Researcher: The target is a secretion system C-terminal sorting domain-containing protein from Ornithobacterium rhinotracheale: MKKYLLVLLLAIAYMHAESFGDFQRSEAVGCQSFENKIDQDRVKLSPNPAVDSFKVYVEDGEEIKGITIYSILGSVVFNKEVSSKSKKSIEINISNLKKGKYLVKVFFADNSSEVKPLIKQ

The starting binder is a nanobody: QVQLAETGGGLVQPGGARTLSCAASESIFQFLLMGWYRQAPGKPRELVAEIFGGGVANYGDSLKGRFTISRDNAANTVNLQMNNLAPEDTALYYCNAIQFEGDGVYRYWGQGTQVTVSS

Where do they meet?

Modeller: Mostly on the target's strands and a loop around its Ile72. In the binder, Leu32 of CDR1 rests against target Ile72 and Leu103. In CDR2, Glu50 forms a salt bridge with target Lys105, Phe52 covers target Tyr70, Leu73 and Gly74, and Val56 also meets that glycine. In CDR3, Ile98 sits on target Val115, Phe100 on target Lys101 and Pro117, and Val105 on the same proline.

Numbering runs sequentially along each chain, not by an antibody scheme. All structures and outcomes here are computed predictions, not measurements. Each variant is compared with its parent, the best design so far.

Researcher: How would you describe the impact of R107Q on binding?

Modeller: Positive, the prediction says, so this becomes the parent. Arg107 in CDR3 only grazes target Asn36, Lys37, Ile38 and Val115. With the pose shifted, glutamine hydrogen-bonds to target Asp39 and settles against Val115. A shorter, neutral side chain may fit more easily beside that lysine.

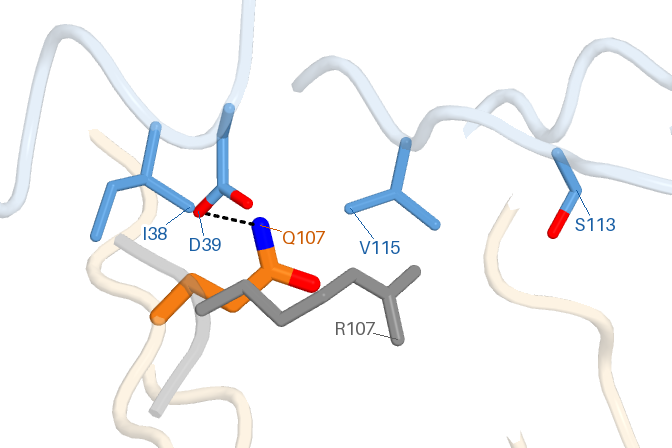
R107Q beside target Ile38, Asp39 and Val115, with the old side chain gray, the new one orange and target residues blue. Throughout, dashed lines are the polar contacts of just the one model drawn; the text counts only contacts that most of the models share.

Researcher: Would D103L with G104R make the binder better?

Modeller: Probably not; the prediction looks worse. Both CDR3 residues start with only faint contacts. The new leucine reaches target Ile119, but the arginine finds no stable partner. The binder moves, and its Phe100 trades target Lys101 for target Leu103. Neither swap can be blamed separately.

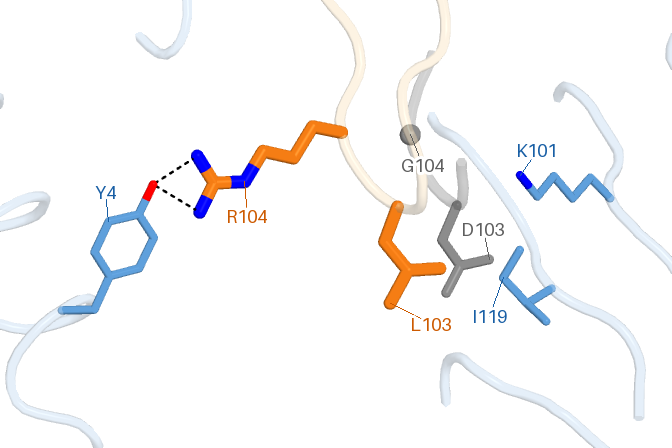
D103L and G104R with target Tyr4, Lys101 and Ile119.

Researcher: If I drop L32W from the panel, would I miss a better binder?

Modeller: No, drop it; predicted binding declines sharply. Leucine fits against target Ile72 and Leu103, whereas the tryptophan variant cannot be placed reliably. The double ring may be too large for that hydrophobic patch.

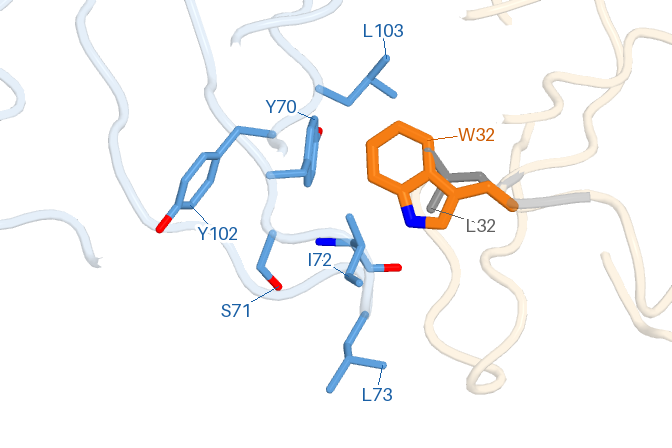
L32W laid onto the parent's pose, near target Tyr70, Ile72 and Leu103.

Researcher: What impact does G102M have on binding?

Modeller: Negative, most likely, going by the model. Gly102 in CDR3 makes a backbone hydrogen bond to target Lys101, which methionine merely brushes. In the altered pose, binder Tyr106 meets target Lys37 and binder Gln107 forms a backbone hydrogen bond with target Asn36, but these apparently do not compensate.

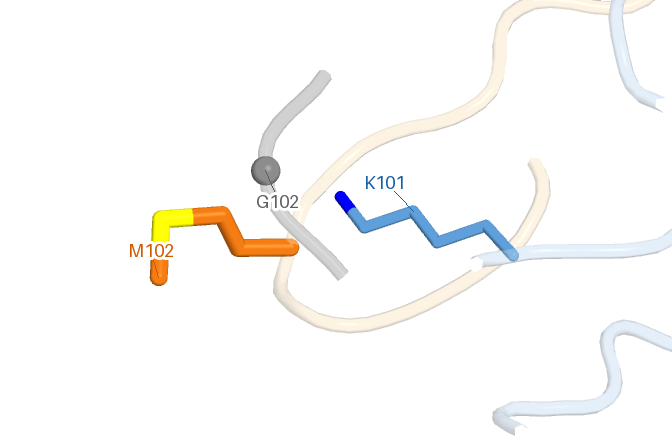
G102M beside target Lys101.

Researcher: Would G102R make the binder better?

Modeller: Probably not; it is predicted to be worse. Where glycine bonds to target Lys101, arginine leaves no trustworthy pose to inspect. Charge repulsion could contribute, but neutral methionine also loses, so giving up glycine's small size or flexibility is the likelier common cause.

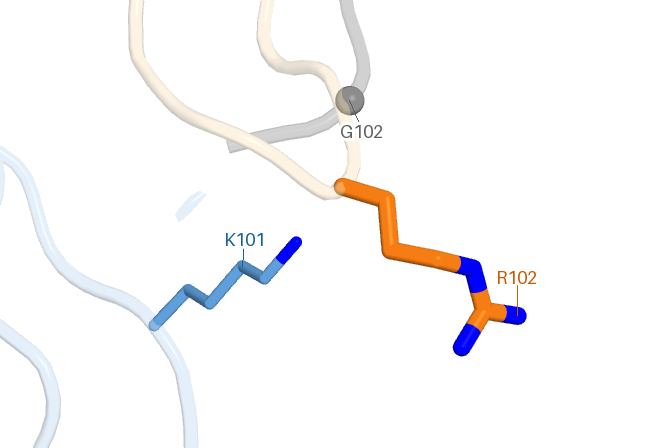
G102R beside target Lys101.

Researcher: Would skipping L32F mean missing a better binder?

Modeller: No, predicted binding declines. Phenylalanine keeps leucine's contacts with target Ile72 and Leu103 and adds Tyr70. However, the pose changes, taking binder Phe52 off target Leu73 and moving binder Phe100 from target Pro117 to Leu103. As with tryptophan, extra bulk seems to disturb the surrounding fit.

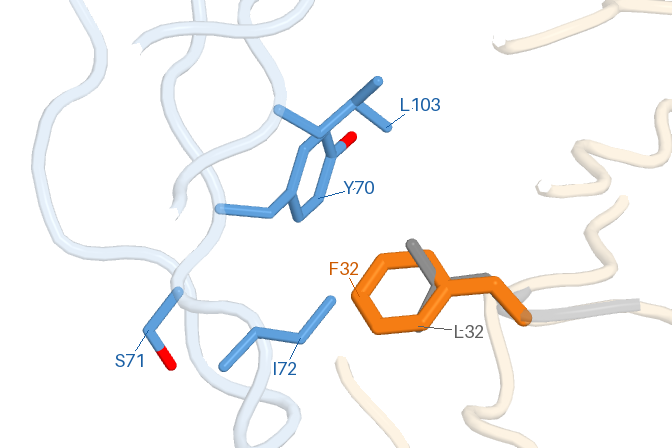
L32F near target Tyr70, Ile72 and Leu103, with the parent laid onto the new pose.

Researcher: How would you describe the impact of V105L?

Modeller: Strongly positive in the prediction, and it is carried forward. Valine in CDR3 reaches only target Pro117, while leucine spans target Leu103, Val115, Lys116 and Pro117. The binder also resettles, bringing its Asp103 against target Ile119. One extra carbon seems to give the reach needed to cover this largely hydrophobic strand surface.

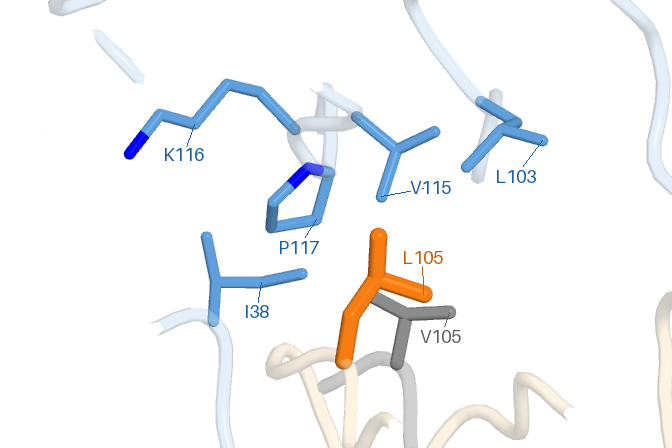
V105L with target Leu103, Val115, Lys116 and Pro117.

Researcher: Would V56S with F100V improve the binder?

Modeller: Probably not; the prediction looks far worse. Ser56 hardly reaches target Gly74, and Val100 loses target Pro117 and only skims Lys101. As the binder moves, its Phe52 leaves target Leu73 and Leu103, and its Leu105 leaves target Val115. Both swaps remove nonpolar surface, which plausibly loosens the interface, though their shares are unknown.

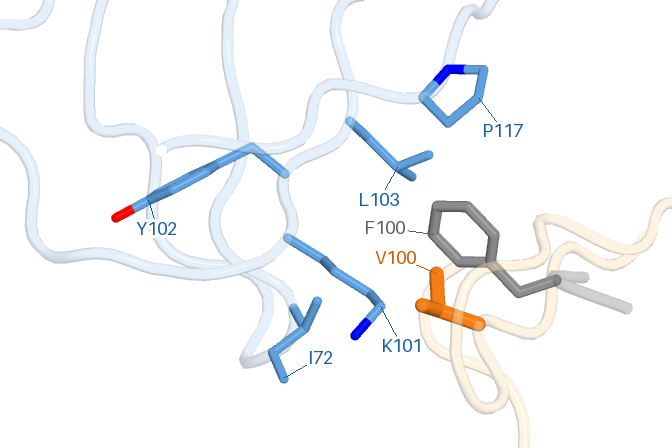
F100V with target Lys101, Leu103 and Pro117.

Researcher: Suppose I drop F100H with L105P. Do I miss a better binder?

Modeller: No, binding is expected to fall steeply. The parent's Phe100 and Leu105 together cover target Lys101, Leu103 and Val115 through Pro117, and the variant has no dependable pose. Histidine is more polar, while proline is shorter and constrains the backbone, so either could spoil that cover.

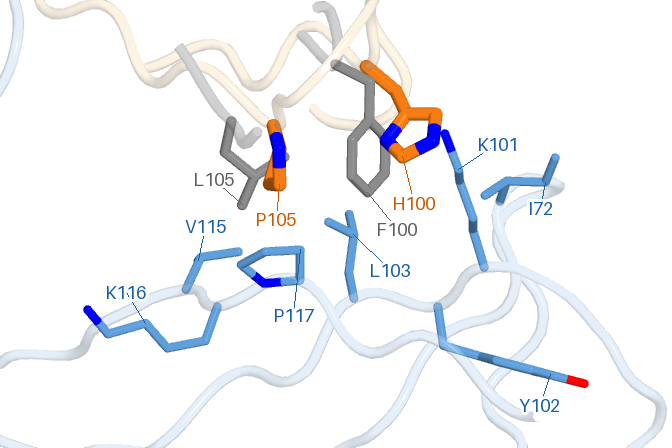
F100H and L105P with target Lys101, Leu103, Val115 and Pro117.

Researcher: What is the impact of F52I?

Modeller: Negative, by the prediction. Isoleucine keeps target Tyr70 and Gly74 and adds Ser75, but gives up Leu73 and Leu103. The shifted pose brings binder Glu50, Ile98 and Phe100 to target Tyr70, Leu103 and Ile72, respectively. Even so, the broad aromatic ring seems better suited to bridging the target's two leucines.

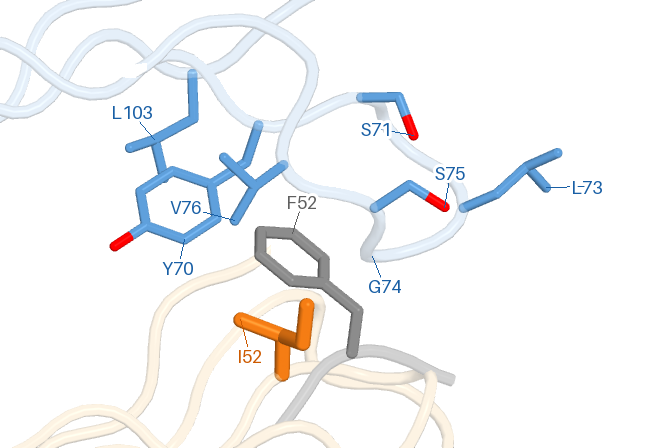
F52I with target Tyr70, Leu73, Gly74, Ser75 and Leu103.

Researcher: Would L105I with Y106N make the binder better?

Modeller: Probably not; predicted binding looks unchanged, so the parent stays. Ile105 holds target Val115 and Pro117 but not Leu103 or Lys116, and Asn106 loses tyrosine's faint touch on target Lys37. Binder Phe100 moves from target Pro117 to Ile72 as the pose adjusts. In this pairing, a hydrophobic side chain of leucine's size appears sufficient.

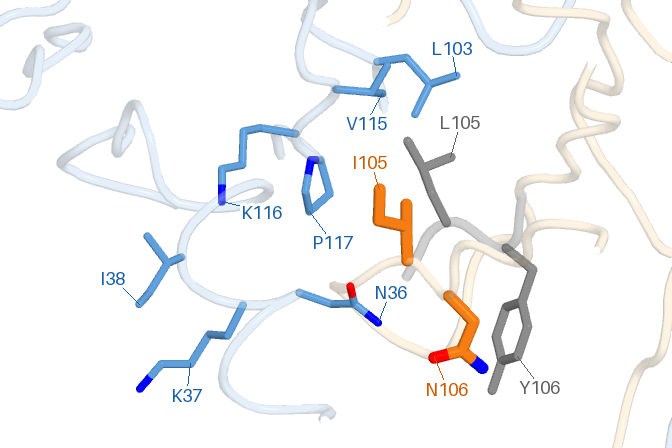
L105I and Y106N with target Lys37, Leu103, Val115 and Pro117.

Researcher: Would leaving out G102S with D103P cost me a better binder?

Modeller: No, computed binding declines. The pose moves, Ser102 lacks glycine's backbone bond to target Lys101, and Pro103 exchanges aspartate's contact with target Ile119 for a glancing one with Pro117. Both swaps restrict the backbone, so either may reshape this part of CDR3.

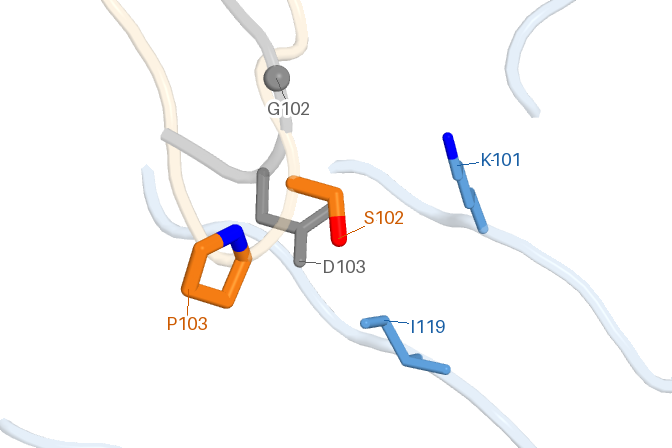
G102S and D103P with target Lys101 and Ile119.

Researcher: How would you describe the impact of G102T?

Modeller: Negative, as modelled. The backbone bond to target Lys101 gives way to a marginal touch, and the repositioned binder's Asp103 leaves target Ile119. Long, charged and small polar replacements all fare worse, suggesting that the loop needs a shape glycine adopts most easily.

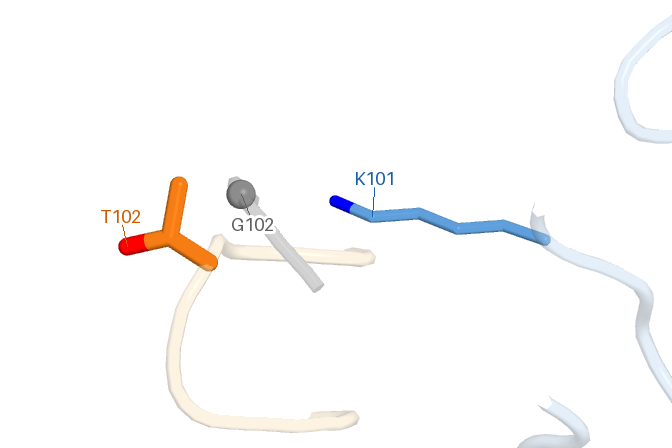
G102T beside target Lys101.

Researcher: Would V56I make the binder better?

Modeller: Probably not; it looks unchanged in the prediction and is not kept. The pose shifts, but either side chain lies against target Gly74, and the added carbon finds no new partner.

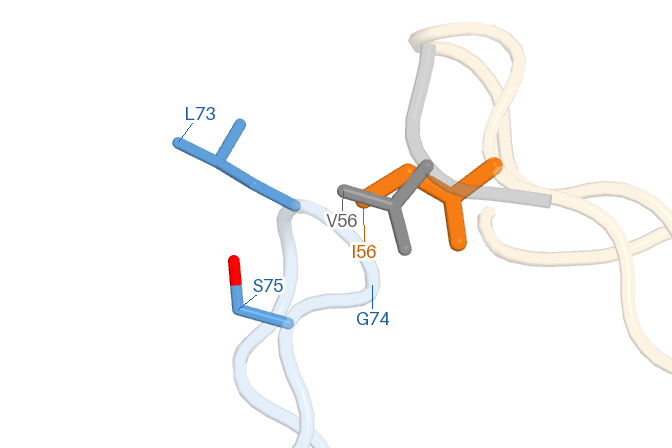
V56I with target Leu73, Gly74 and Ser75.

Researcher: If I drop Q107E, am I missing a better binder?

Modeller: No, predicted binding weakens. In the current parent, Gln107 only lightly touches target Glu35 through Ile38, and Val115. In a shifted pose, glutamate makes a backbone-to-backbone hydrogen bond with target Asn36 and leans on Ile38, so the contacts do not explain the decline. A negative charge near target Glu35 and Asp39 may be unwelcome.

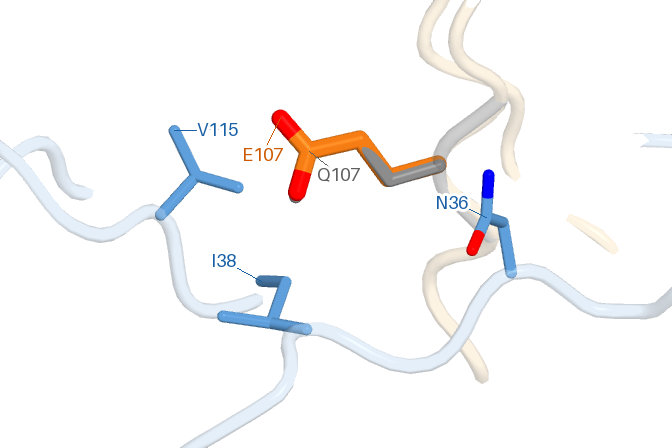
Q107E near target Asn36, Ile38 and Val115, with the parent laid onto the new pose.

Researcher: What impact do E50D and G104Y have together?

Modeller: Negligible, the model suggests, so the parent stands. The shorter Asp50 preserves the salt bridge to target Lys105, although the pose moves and binder Tyr37 loses its hydrogen bond to that lysine. Gly104 scarcely meets target Pro117, and tyrosine there makes no lasting contact.

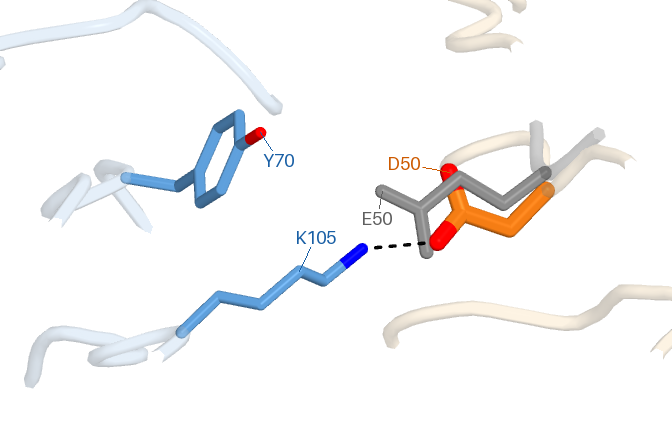
E50D with target Tyr70 and Lys105.

Researcher: Would F52E with L105P make the binder better?

Modeller: Probably not; it is predicted to be much worse, with no credible pose. The parent's Phe52 covers the target's Tyr70 region, its Leu105 covers the target's Val115 region, and both meet target Leu103. A charge in one hydrophobic patch or a proline in the other could be disruptive. Both L105P variants fare badly, but neither isolates it.

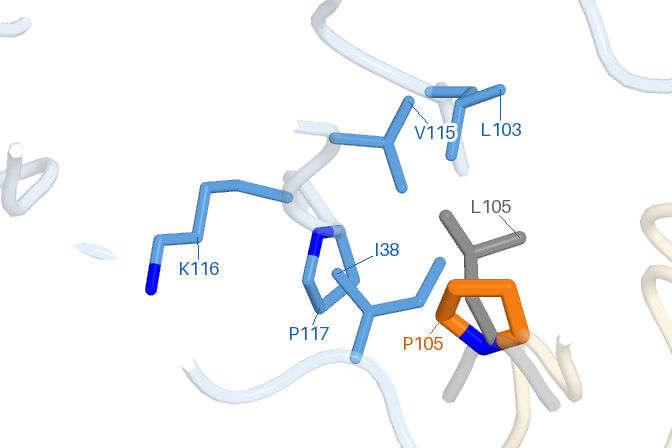
L105P with target Leu103, Val115, Lys116 and Pro117.

Researcher: Would dropping Q30T with G54S mean missing a better binder?

Modeller: Yes, keep it; it is predicted to bind better and becomes the parent. Neither glutamine nor threonine at CDR1 position 30 holds a target contact. Gly54 in CDR2 has none either, but serine nestles against target Leu73 and hydrogen-bonds to its backbone. The pose adjusts, and binder Leu32 loses target Leu103. The new bond is a plausible source of the gain, though neither swap appears alone.

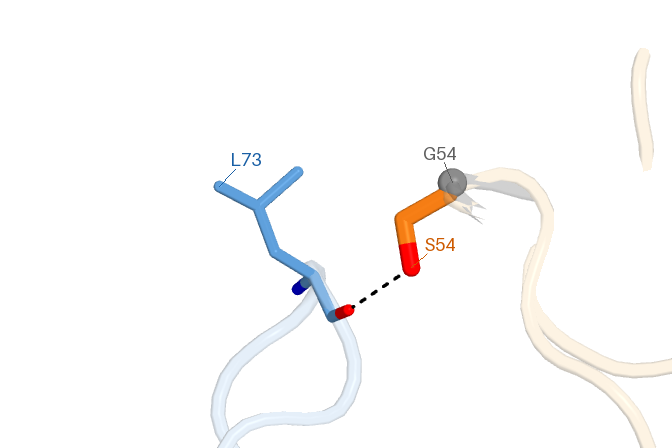
G54S beside target Leu73.

Researcher: How would you describe the impact of L32V?

Modeller: Negligible in the prediction, so leucine stays. Valine keeps the contact with target Ile72, while binder Phe100 gains target Ile72 and Leu103, perhaps making up for the smaller side chain.

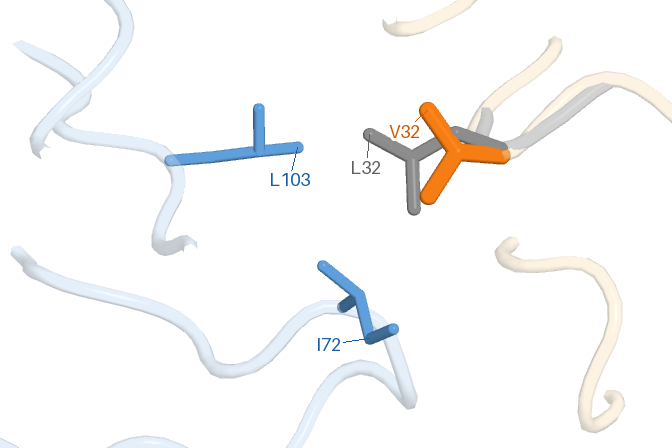
L32V near target Ile72 and Leu103, with the parent laid onto the new pose.

Researcher: Which design comes out best overall?

Modeller: The one carrying R107Q, V105L, Q30T and G54S. It is predicted to bind far better than the start, with a confidently modelled interface: QVQLAETGGGLVQPGGARTLSCAASESIFTFLLMGWYRQAPGKPRELVAEIFGSGVANYGDSLKGRFTISRDNAANTVNLQMNNLAPEDTALYYCNAIQFEGDGLYQYWGQGTQVTVSS

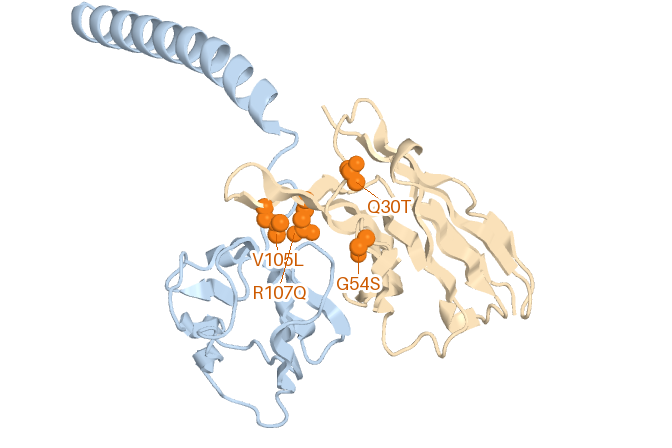
The whole final complex, with the target pale blue, the binder pale orange and side chains that differ from the start as orange spheres.

Researcher: So what does this target want from a binder?

Modeller: The predictions favor well-fitted hydrophobic cover over the target's Leu103, Val115 and Pro117 and its Ile72 to Gly74 loop. On the binder, that means a leucine-sized side chain at 105, an aromatic ring at 52 and a modest aliphatic residue at 32. Ile98 and valine or isoleucine at 56 extend the patch. Phenylalanine at 100 looks worth keeping, though that evidence comes from paired swaps.

Around this core, they favor glycine at binder position 102 for its backbone bond to target Lys101, and neutral glutamine at 107 over arginine or glutamate. Either acidic residue at 50 pairs with target Lys105, and Ser54, introduced alongside Thr30, bonds to the backbone of target Leu73. The binder's framework also takes part, including Tyr37 at target Lys105, Asp61 at target Lys65 and Trp109 at target Ile38.

They disfavor aromatic bulk at binder position 32, replacing Gly102, and the combinations that strip nonpolar surface from the core or put proline into CDR3. A new contact alone is a poor guide, since several variants gain one while losing others and are predicted to bind worse.